# Nanobody mutations against a DUF7662 domain-containing protein

The target is a DUF7662 domain-containing protein from Alphaproteobacteria.

Target sequence: MSKYDPLRRFLRRRGTKDVLLTFNEIERIIGGFLPKAAEAPGWWSNTQSPERNRIQSAAWLDAGYHAEPCKERERIRFRQNIDPK

Starting nanobody, numbered sequentially rather than by an antibody scheme: QVQLVESGGGSVQAGGSLRLSCAASGSGFSVTIMGWYRQAPGKQRELVAAIAINGDTKYADFVKGRFTISRDNAKNTVYLQMNSLKPEDTAVYYCKALVIPVANRDVFYDYWGQGTQVTVSS

Co-folded model of the target and the binder:
């Protein structure tokens, strides 16, 4: 169980194509604080890697979303990863 | 369902110390984030410090080094140790708790205490 599992459940439950969340809203959802590293856009990367800090991306990727840092600071857009099957 | 009871407020001379406590009572909830906010007369309520269940802390810039937040998860109690108090710290201090019902983790609620007065005299 990752610190970010509540974000995964929230996004999966939401089911909409576009979810805009502030850092404050994400912290309320996870019941904890984002690390200082989250201030860097790269922390929100959608690519998987053997890096240890990728547990956060597993949350939104497993929910079917890609994270997209907004121009405004401390705001993230989650776009549903919809592929025709 | 959840009640927050603050204690430890009062009057103190500048340079003095106070320790605030806030206990969350109730059942059927997980208390995730607890914290302290303050409101001086004519000012907006502002964050002082917050602490997550895993022990991670967050402090307002004006606190820097003077206040320490801690929690006892077994008692659902948060503490604020306030040292080197200044007259500008005079305010009503409010406890806040973010709770998630054990039966339904899809919702969360904010609860606030009634507030405790802190007065710092020159």
């Amino acid at each position: 169980m990752s610190k970010y599992d509540p974000l995964r459940r929230f996004l999966r439950r939401r089911g909409t194509k576009d979810v805009l969340l502030t850092f404050n809203e994400i912290e309320r959802i996870i019941g904890g604080f984002l690390p200082k590293a989250a201030e860097a856009p790269g922390w929100w990367s959608n690519t998987q890697s053997p890096e240890r800090n990728r547990i956060q991306s597993a949350a939104w990727l497993d929910a079917g979303y890609h994270a997209e840092p907004c121009k405004e600071r401390e705001r993230i857009r989650f776009r549903q990863n919809i592929d025709p099957k | 369902q959840v009640q927050l009871v603050e204690s430890g407020g009062g009057s103190v001379q500048a340079g003095g110390s106070l320790r605030l406590s806030c206990a969350a009572s109730g059942s059927g909830f997980s208390v995730t984030i607890m914290g302290w906010y303050r409101q001086a007369p004519g000012k907006q309520r502002e964050l002082v410090a917050a602490i997550a269940i895993n022990g991670d802390t967050k402090y307002a810039d004006f606190v820097k080094g003077r206040f320490t937040i801690s929690r006892d998860n077994a008692k659902n109690t948060v503490y604020l140790q306030m040292n080197s108090l200044k007259p500008e710290d005079t305010a009503v201090y409010y406890c806040k708790a973010l709770v998630i019902p054990v039966a339904n983790r899809d919702v969360f609620y904010d609860y606030w205490g009634q507030g405790t007065q802190v007065t710092v005299s020159s």

All structures and binding effects here are computed, and only experiments could confirm them.

## Design 1: arginine in place of Asp110

Does arginine in place of Asp110, in the binder's CDR3, favor or disfavor predicted binding?

Result: It disfavors predicted binding, so the starting design remains the running best. Asp110 forms a salt bridge with target Arg28, whereas the variant cannot be placed reliably on the target. Losing the aspartate's pairing with Arg28 is the likely cause.

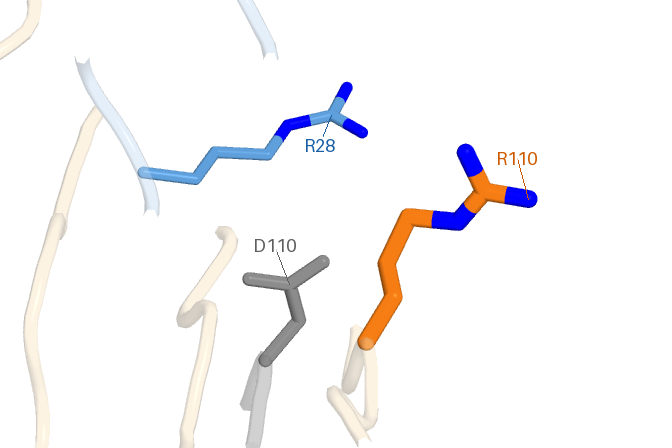
Arginine in place of Asp110 near target Arg28, with the old side chain gray, the new one orange and the target blue. These views use one predicted model apiece and draw its polar contacts as dashes; some don't hold up in repeat predictions, and the text doesn't count them.

## Design 2: glycine in place of Leu98

Is glycine in place of Leu98, in CDR3, expected to improve or spoil binding?

Result: It is expected to improve it, and Gly98 is carried forward. Leu98 rests against target Arg28, which glycine hardly reaches. Binder Ile33 trades target Gly31 for Glu27 and Arg28, binder Ala52 meets target Gly32, and binder Asp106 stops packing against target Arg13. Removing bulk may let the binder settle into a better fit.

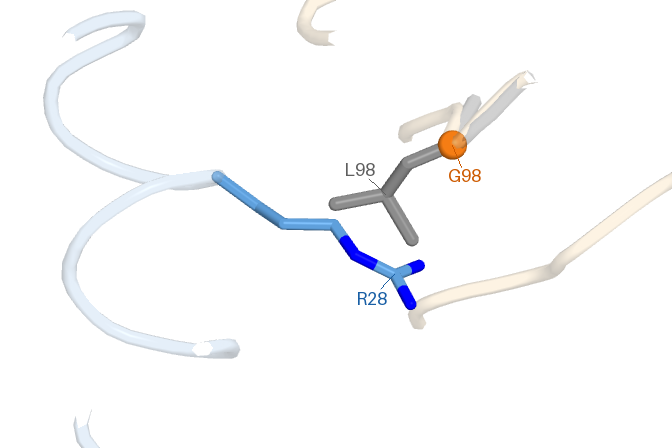
Glycine in place of Leu98 near target Arg28, with the old binder laid onto the new pose.

## Design 3: proline in place of Arg105

Where does the design with proline in place of Arg105, in CDR3, stand relative to the running best?

Result: Level with it in predicted binding, so Arg105 stays. The arginine lies close to the equally positive target Arg13, and proline replaces that pairing with a packing contact. The apparent relief of repulsion brings no clear gain, which the contacts do not explain.

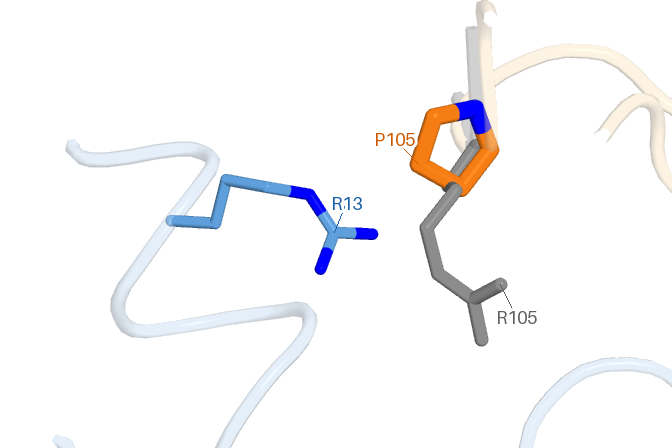
Proline in place of Arg105, shown with target Arg13.

## Design 4: leucine in place of Thr57

Does leucine in place of Thr57, in CDR2, give better predicted affinity than the running best has?

Result: No, predicted affinity is about equal, and Thr57 is retained. Both residues only graze target Phe33, so a larger hydrophobic side chain probably finds little extra surface to bury.

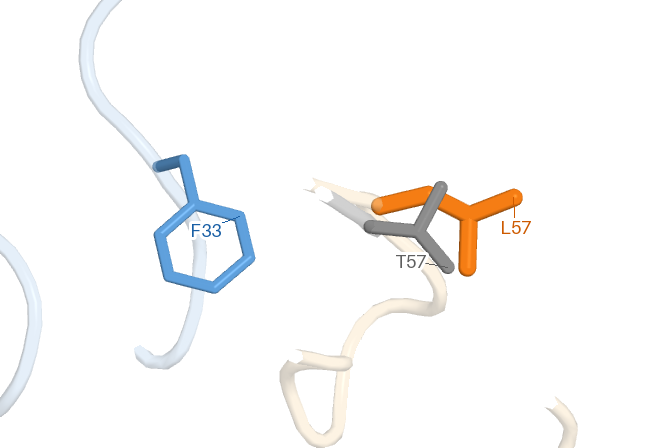
Leucine in place of Thr57, shown with target Phe33.

## Design 5: methionine in place of Lys58

Would methionine in place of Lys58, in CDR2, be preferred over the running best for engaging the target?

Result: No, the running best is predicted to bind better. Lys58 lies against target Phe33 and forms a salt bridge with target Glu27. Methionine keeps only the ring contact, suggesting that the charge is useful. Packing also disappears between binder Ala50, Asp56 and Ile100 and target Phe33, Gly32 and Arg28, respectively.

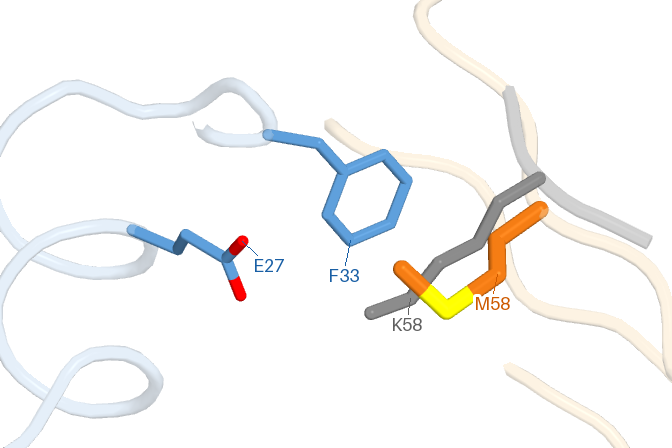
Methionine in place of Lys58, shown with target Glu27 and Phe33.

## Design 6: tyrosine in place of Asp110

What is the predicted binding consequence of tyrosine in place of Asp110, in CDR3?

Result: Greatly reduced predicted binding, so Asp110 stays. The salt bridge to target Arg28 is removed, and no dependable binding arrangement emerges. A bulky, neutral ring seems a poor substitute for the short acidic side chain.

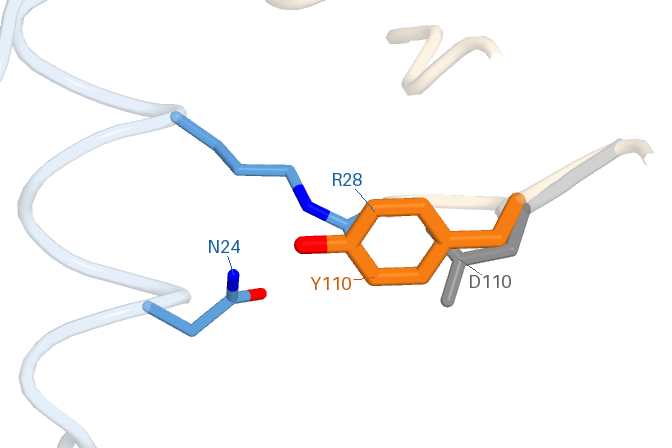
Tyrosine in place of Asp110 near target Asn24 and Arg28, with the variant laid onto the earlier design's pose.

## Design 7: tyrosine in place of Asp106

Does tyrosine in place of Asp106, in CDR3, favor or disfavor modelled binding?

Result: It is predicted to do neither, and the mutation is not kept. In the running best, Asp106 only brushes target Phe10 and Arg14. Tyrosine packs against both and hydrogen-bonds to the backbone of target Arg13 and Arg14. These gains may be offset by losing a negative charge near the arginines.

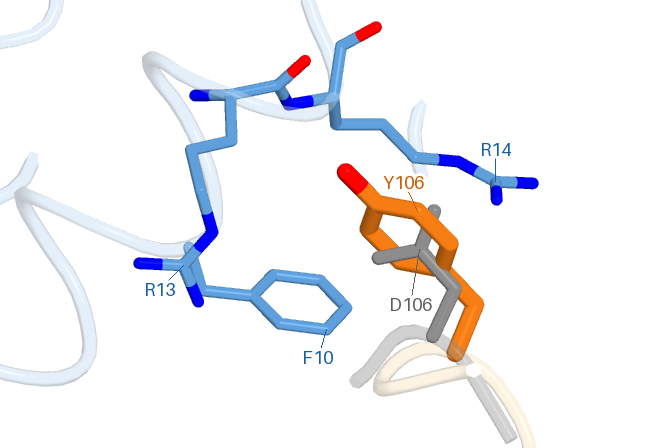
Tyrosine in place of Asp106, shown with target Phe10, Arg13 and Arg14.

## Design 8: glutamate in place of Asp110

Is glutamate in place of Asp110, in CDR3, expected to improve or spoil binding?

Result: It is expected to spoil it severely, and Asp110 is retained. Aspartate pairs with target Arg28, but with glutamate the modelled complex becomes uncertain. Glutamate keeps the charge and adds just a methylene group, so this failure, alongside those of arginine and tyrosine, suggests that the position depends on aspartate's particular geometry.

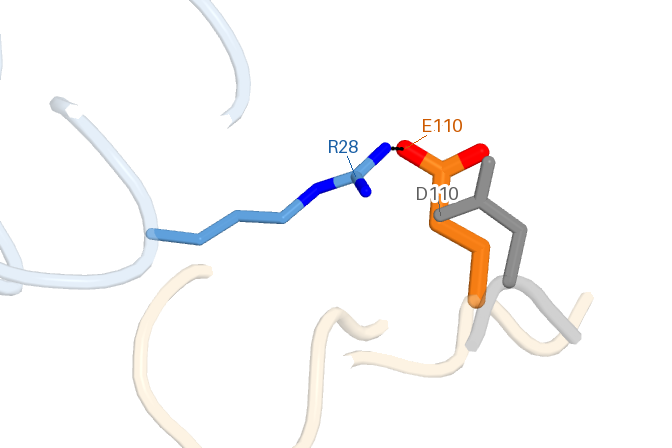
Glutamate in place of Asp110, shown with target Arg28.

## Design 9: leucine in place of Asn54

Where does leucine in place of Asn54, in CDR2, leave the binder relative to the running best?

Result: Behind it in predicted binding, so Asn54 stays. Both residues sit against target Gly31 and make a backbone-to-backbone hydrogen bond with it. Nearby, however, binder Asp56 loses its packing against target Gly32. The cost may be indirect, with asparagine better at supporting the local loop shape.

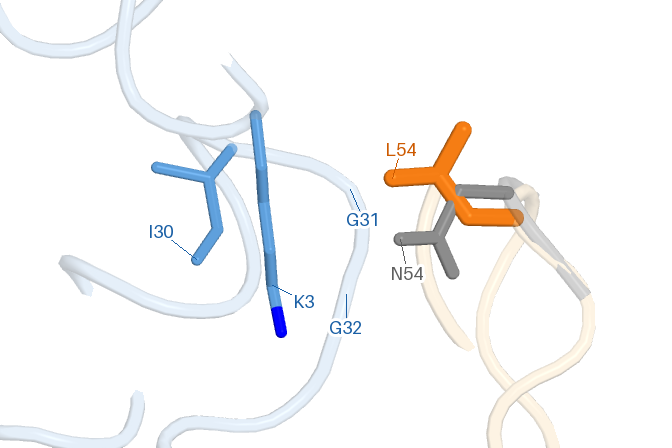
Leucine in place of Asn54, shown with target Lys3, Ile30, Gly31 and Gly32.

## Design 10: asparagine in place of Asp56

Does asparagine in place of Asp56, in CDR2, give better computed affinity than the running best has?

Result: No, computed affinity is far poorer, and the mutation is dropped. Asp56 forms a salt bridge with target Lys3, nestles against target Gly32 and Phe33, and hydrogen-bonds to the Phe33 backbone. Asparagine retains only the packing with Phe33. Since the sizes are similar, the carboxylate's charge and hydrogen bonding probably make the difference.

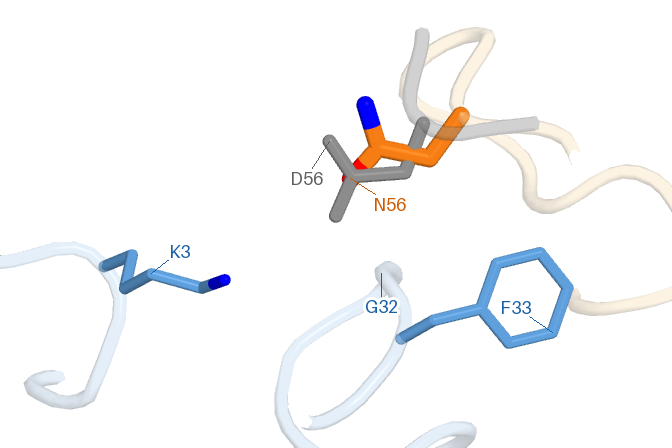
Asparagine in place of Asp56, shown with target Lys3, Gly32 and Phe33.

## Design 11: valine in place of Phe108

Would valine in place of Phe108, in CDR3, be preferred over the running best?

Result: No, the running best is predicted to bind far better. Phe108 lies across Glu25, Arg28 and Ile29 on a target helix, while the valine variant has no reliably modelled position on the target. Valine is also hydrophobic, but is probably too short to cover the surface that the ring does.

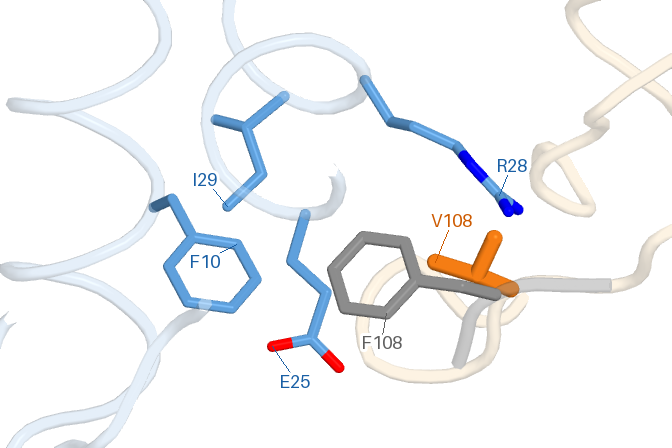
Valine in place of Phe108 near target Phe10, Glu25, Arg28 and Ile29, with the variant laid onto the earlier design's pose.

## Design 12: serine in place of Asp56

What does serine in place of Asp56, in CDR2, mean for predicted binding?

Result: Reduced predicted binding, so Asp56 stays. Serine keeps the hydrogen bond to the backbone of target Phe33, but gives up the salt bridge to target Lys3 and the packing with target Gly32 and Phe33. The surviving hydrogen bond may explain why it costs less than asparagine.

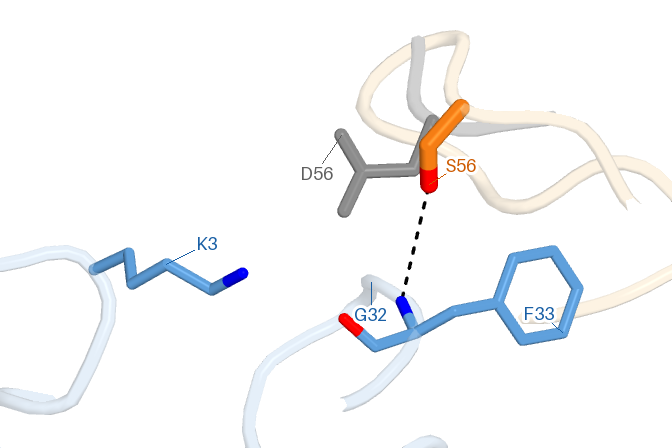
Serine in place of Asp56, shown with target Lys3, Gly32 and Phe33.

## Design 13: histidine in place of Ile53

Does histidine in place of Ile53, in CDR2, favor or disfavor computed binding?

Result: It disfavors computed binding, and Ile53 is retained. Isoleucine fits against target Gly31, which histidine scarcely contacts, and binder Asp56 loses its packing with target Gly32. A branched aliphatic side chain may suit this glycine stretch better than a polar ring does.

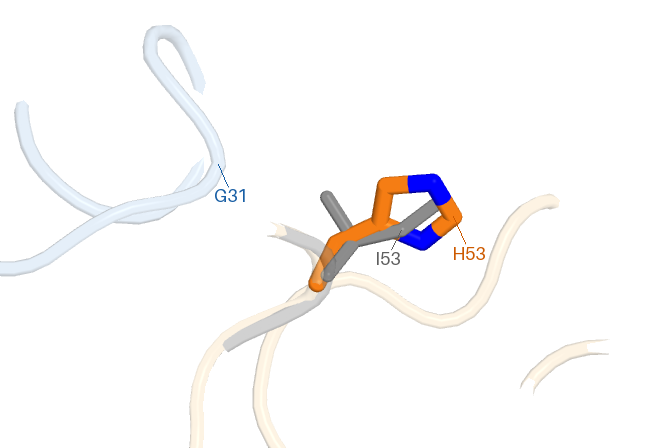
Histidine in place of Ile53, shown with target Gly31.

## Design 14: aspartate in place of Tyr109

Is aspartate in place of Tyr109, in CDR3, expected to improve or spoil binding?

Result: It seems to do neither in the prediction, so the running best is unchanged. Both residues hydrogen-bond to target Arg28 through their own backbone, which may be why such a different side chain is tolerated. Elsewhere, binder Thr32 gains a hydrogen bond to the Arg28 backbone, while binder Ala50 loses its packing with target Phe33.

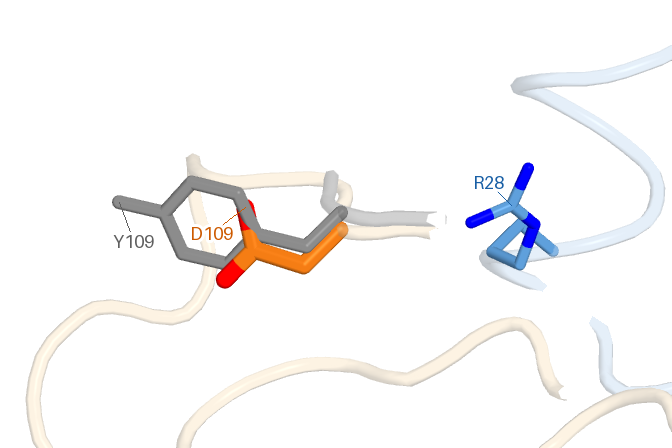
Aspartate in place of Tyr109, shown with target Arg28.

## Design 15: tyrosine in place of Phe108

Where does the design with tyrosine in place of Phe108, in CDR3, stand relative to the running best?

Result: Far behind it in predicted binding, so Phe108 stays. Of target Glu25, Arg28 and Ile29, tyrosine still lies against only Arg28. That arginine also loses its packing with binder Ile100 and its hydrogen bond to the backbone of binder Tyr109. Taken with valine, this suggests a site closely matched to phenylalanine, where an added hydroxyl fits poorly.

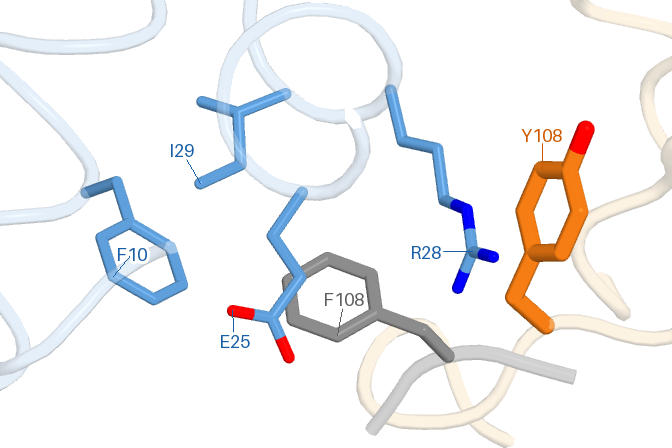
Tyrosine in place of Phe108, shown with target Phe10, Glu25, Arg28 and Ile29.

## Design 16: proline in place of Tyr109

Does proline in place of Tyr109, in CDR3, give better predicted affinity than the running best has?

Result: Yes, predicted affinity is better, and Pro109 joins Gly98 in the running best. The hydrogen bond from this position's backbone to target Arg28 persists. Binder Thr32 gains a hydrogen bond to the Arg28 backbone, binder Ile100 meets target Ile29, and binder Asp106 forms a salt bridge with target Arg14. Unlike tyrosine or aspartate, proline restricts the backbone, and it may hold the loop in a favorable shape.

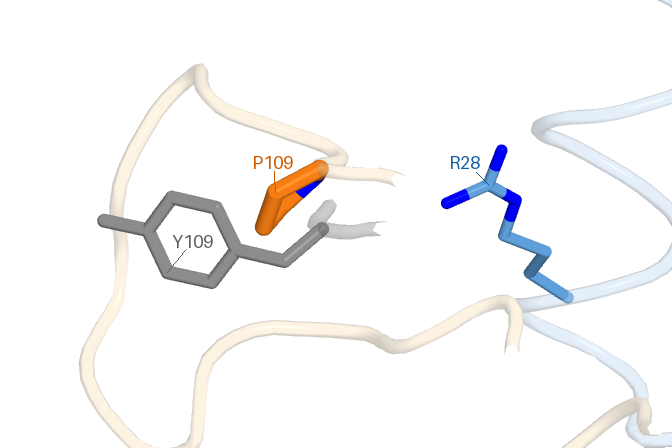
Proline in place of Tyr109, shown with target Arg28.

## Design 17: valine in place of Asp56

Would valine in place of Asp56, in CDR2, be preferred over the running best?

Result: No, the running best is expected to bind far better. Valine still touches target Phe33 but loses the hydrogen bond to its backbone and the salt bridge with target Lys3. As with asparagine, these polar losses probably drive the result. Binder Ile33 and Ala52 also stop packing against target Arg28 and Gly32, respectively, and binder Asn54 loses its backbone hydrogen bond with target Gly31. A new hydrogen bond between binder Asp110 and target Asn24 does not compensate.

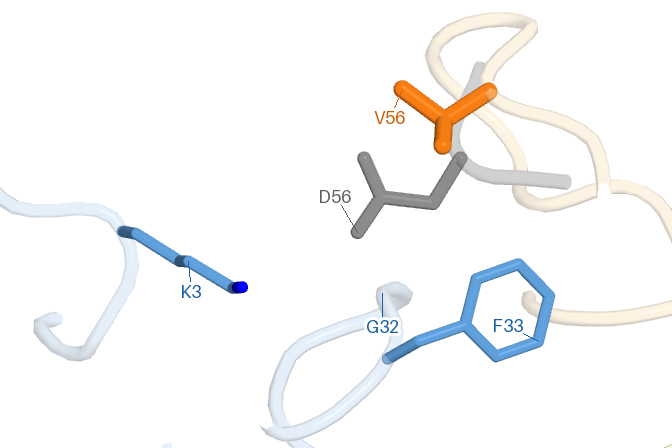
Valine in place of Asp56, shown with target Lys3, Gly32 and Phe33.

## Design 18: isoleucine in place of Thr32

What is the predicted binding consequence of isoleucine in place of Thr32, in CDR1?

Result: Enhanced predicted binding, and Ile32 is carried forward. Threonine rests against target Arg28 and hydrogen-bonds to its backbone, while isoleucine keeps only the packing. Binder Asp106 switches its salt bridge from target Arg14 to Arg13, and binder Ile33 and Ile100 lose packing with target Arg28 and Ile29, respectively. A more hydrophobic side chain may suit the aliphatic stem of Arg28, though the contacts alone do not explain the gain.

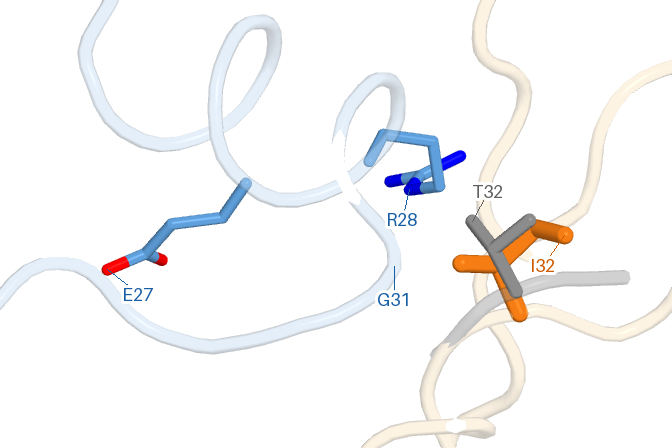
Isoleucine in place of Thr32, shown with target Glu27, Arg28 and Gly31.

## What this target wants from a binder

The best design overall combines isoleucine in place of Thr32, glycine in place of Leu98 and proline in place of Tyr109. It is predicted to bind far better than the starting nanobody, and its interface is modelled with confidence.

Final sequence: QVQLVESGGGSVQAGGSLRLSCAASGSGFSVIIMGWYRQAPGKQRELVAAIAINGDTKYADFVKGRFTISRDNAKNTVYLQMNSLKPEDTAVYYCKAGVIPVANRDVFPDYWGQGTQVTVSS

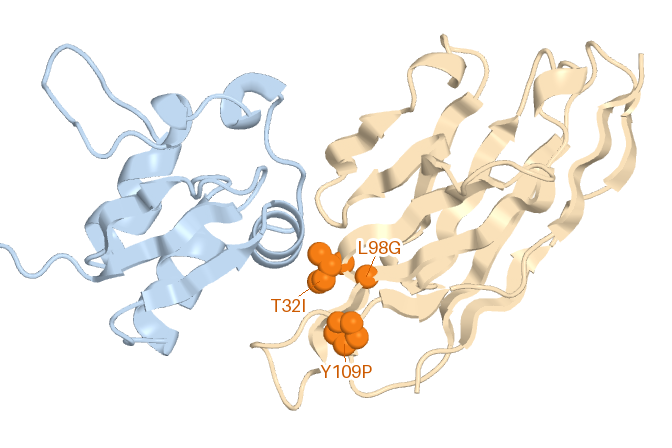
The whole final complex, with the target pale blue, the binder pale orange and the side chains that differ from the start as orange spheres.

The predictions favor a binder that grips both the target helix around Arg28 and the target loop from Gly31 to Phe33. At the helix, they favor binder Asp110 for its salt bridge with Arg28, and binder Phe108 for a ring that fits among target Phe10, Glu25, Arg28 and Ile29. Around these, the binder benefits from a minimal residue at 98, proline at 109 and hydrophobic isoleucine at 32.

At the loop, they favor binder Asp56, whose carboxylate reaches both target Lys3 and the Phe33 backbone, with binder Ile53 and Asn54 against target Gly31. Lysine is preferred over methionine at binder position 58, although its salt bridge to target Glu27 is absent from the final model.

The predictions argue most strongly against replacing binder Asp56, Phe108 or Asp110, where even the close relatives asparagine, tyrosine and glutamate, respectively, are very costly. The mutations tried at binder positions 57, 105 and 106 make little difference, even where they add contacts.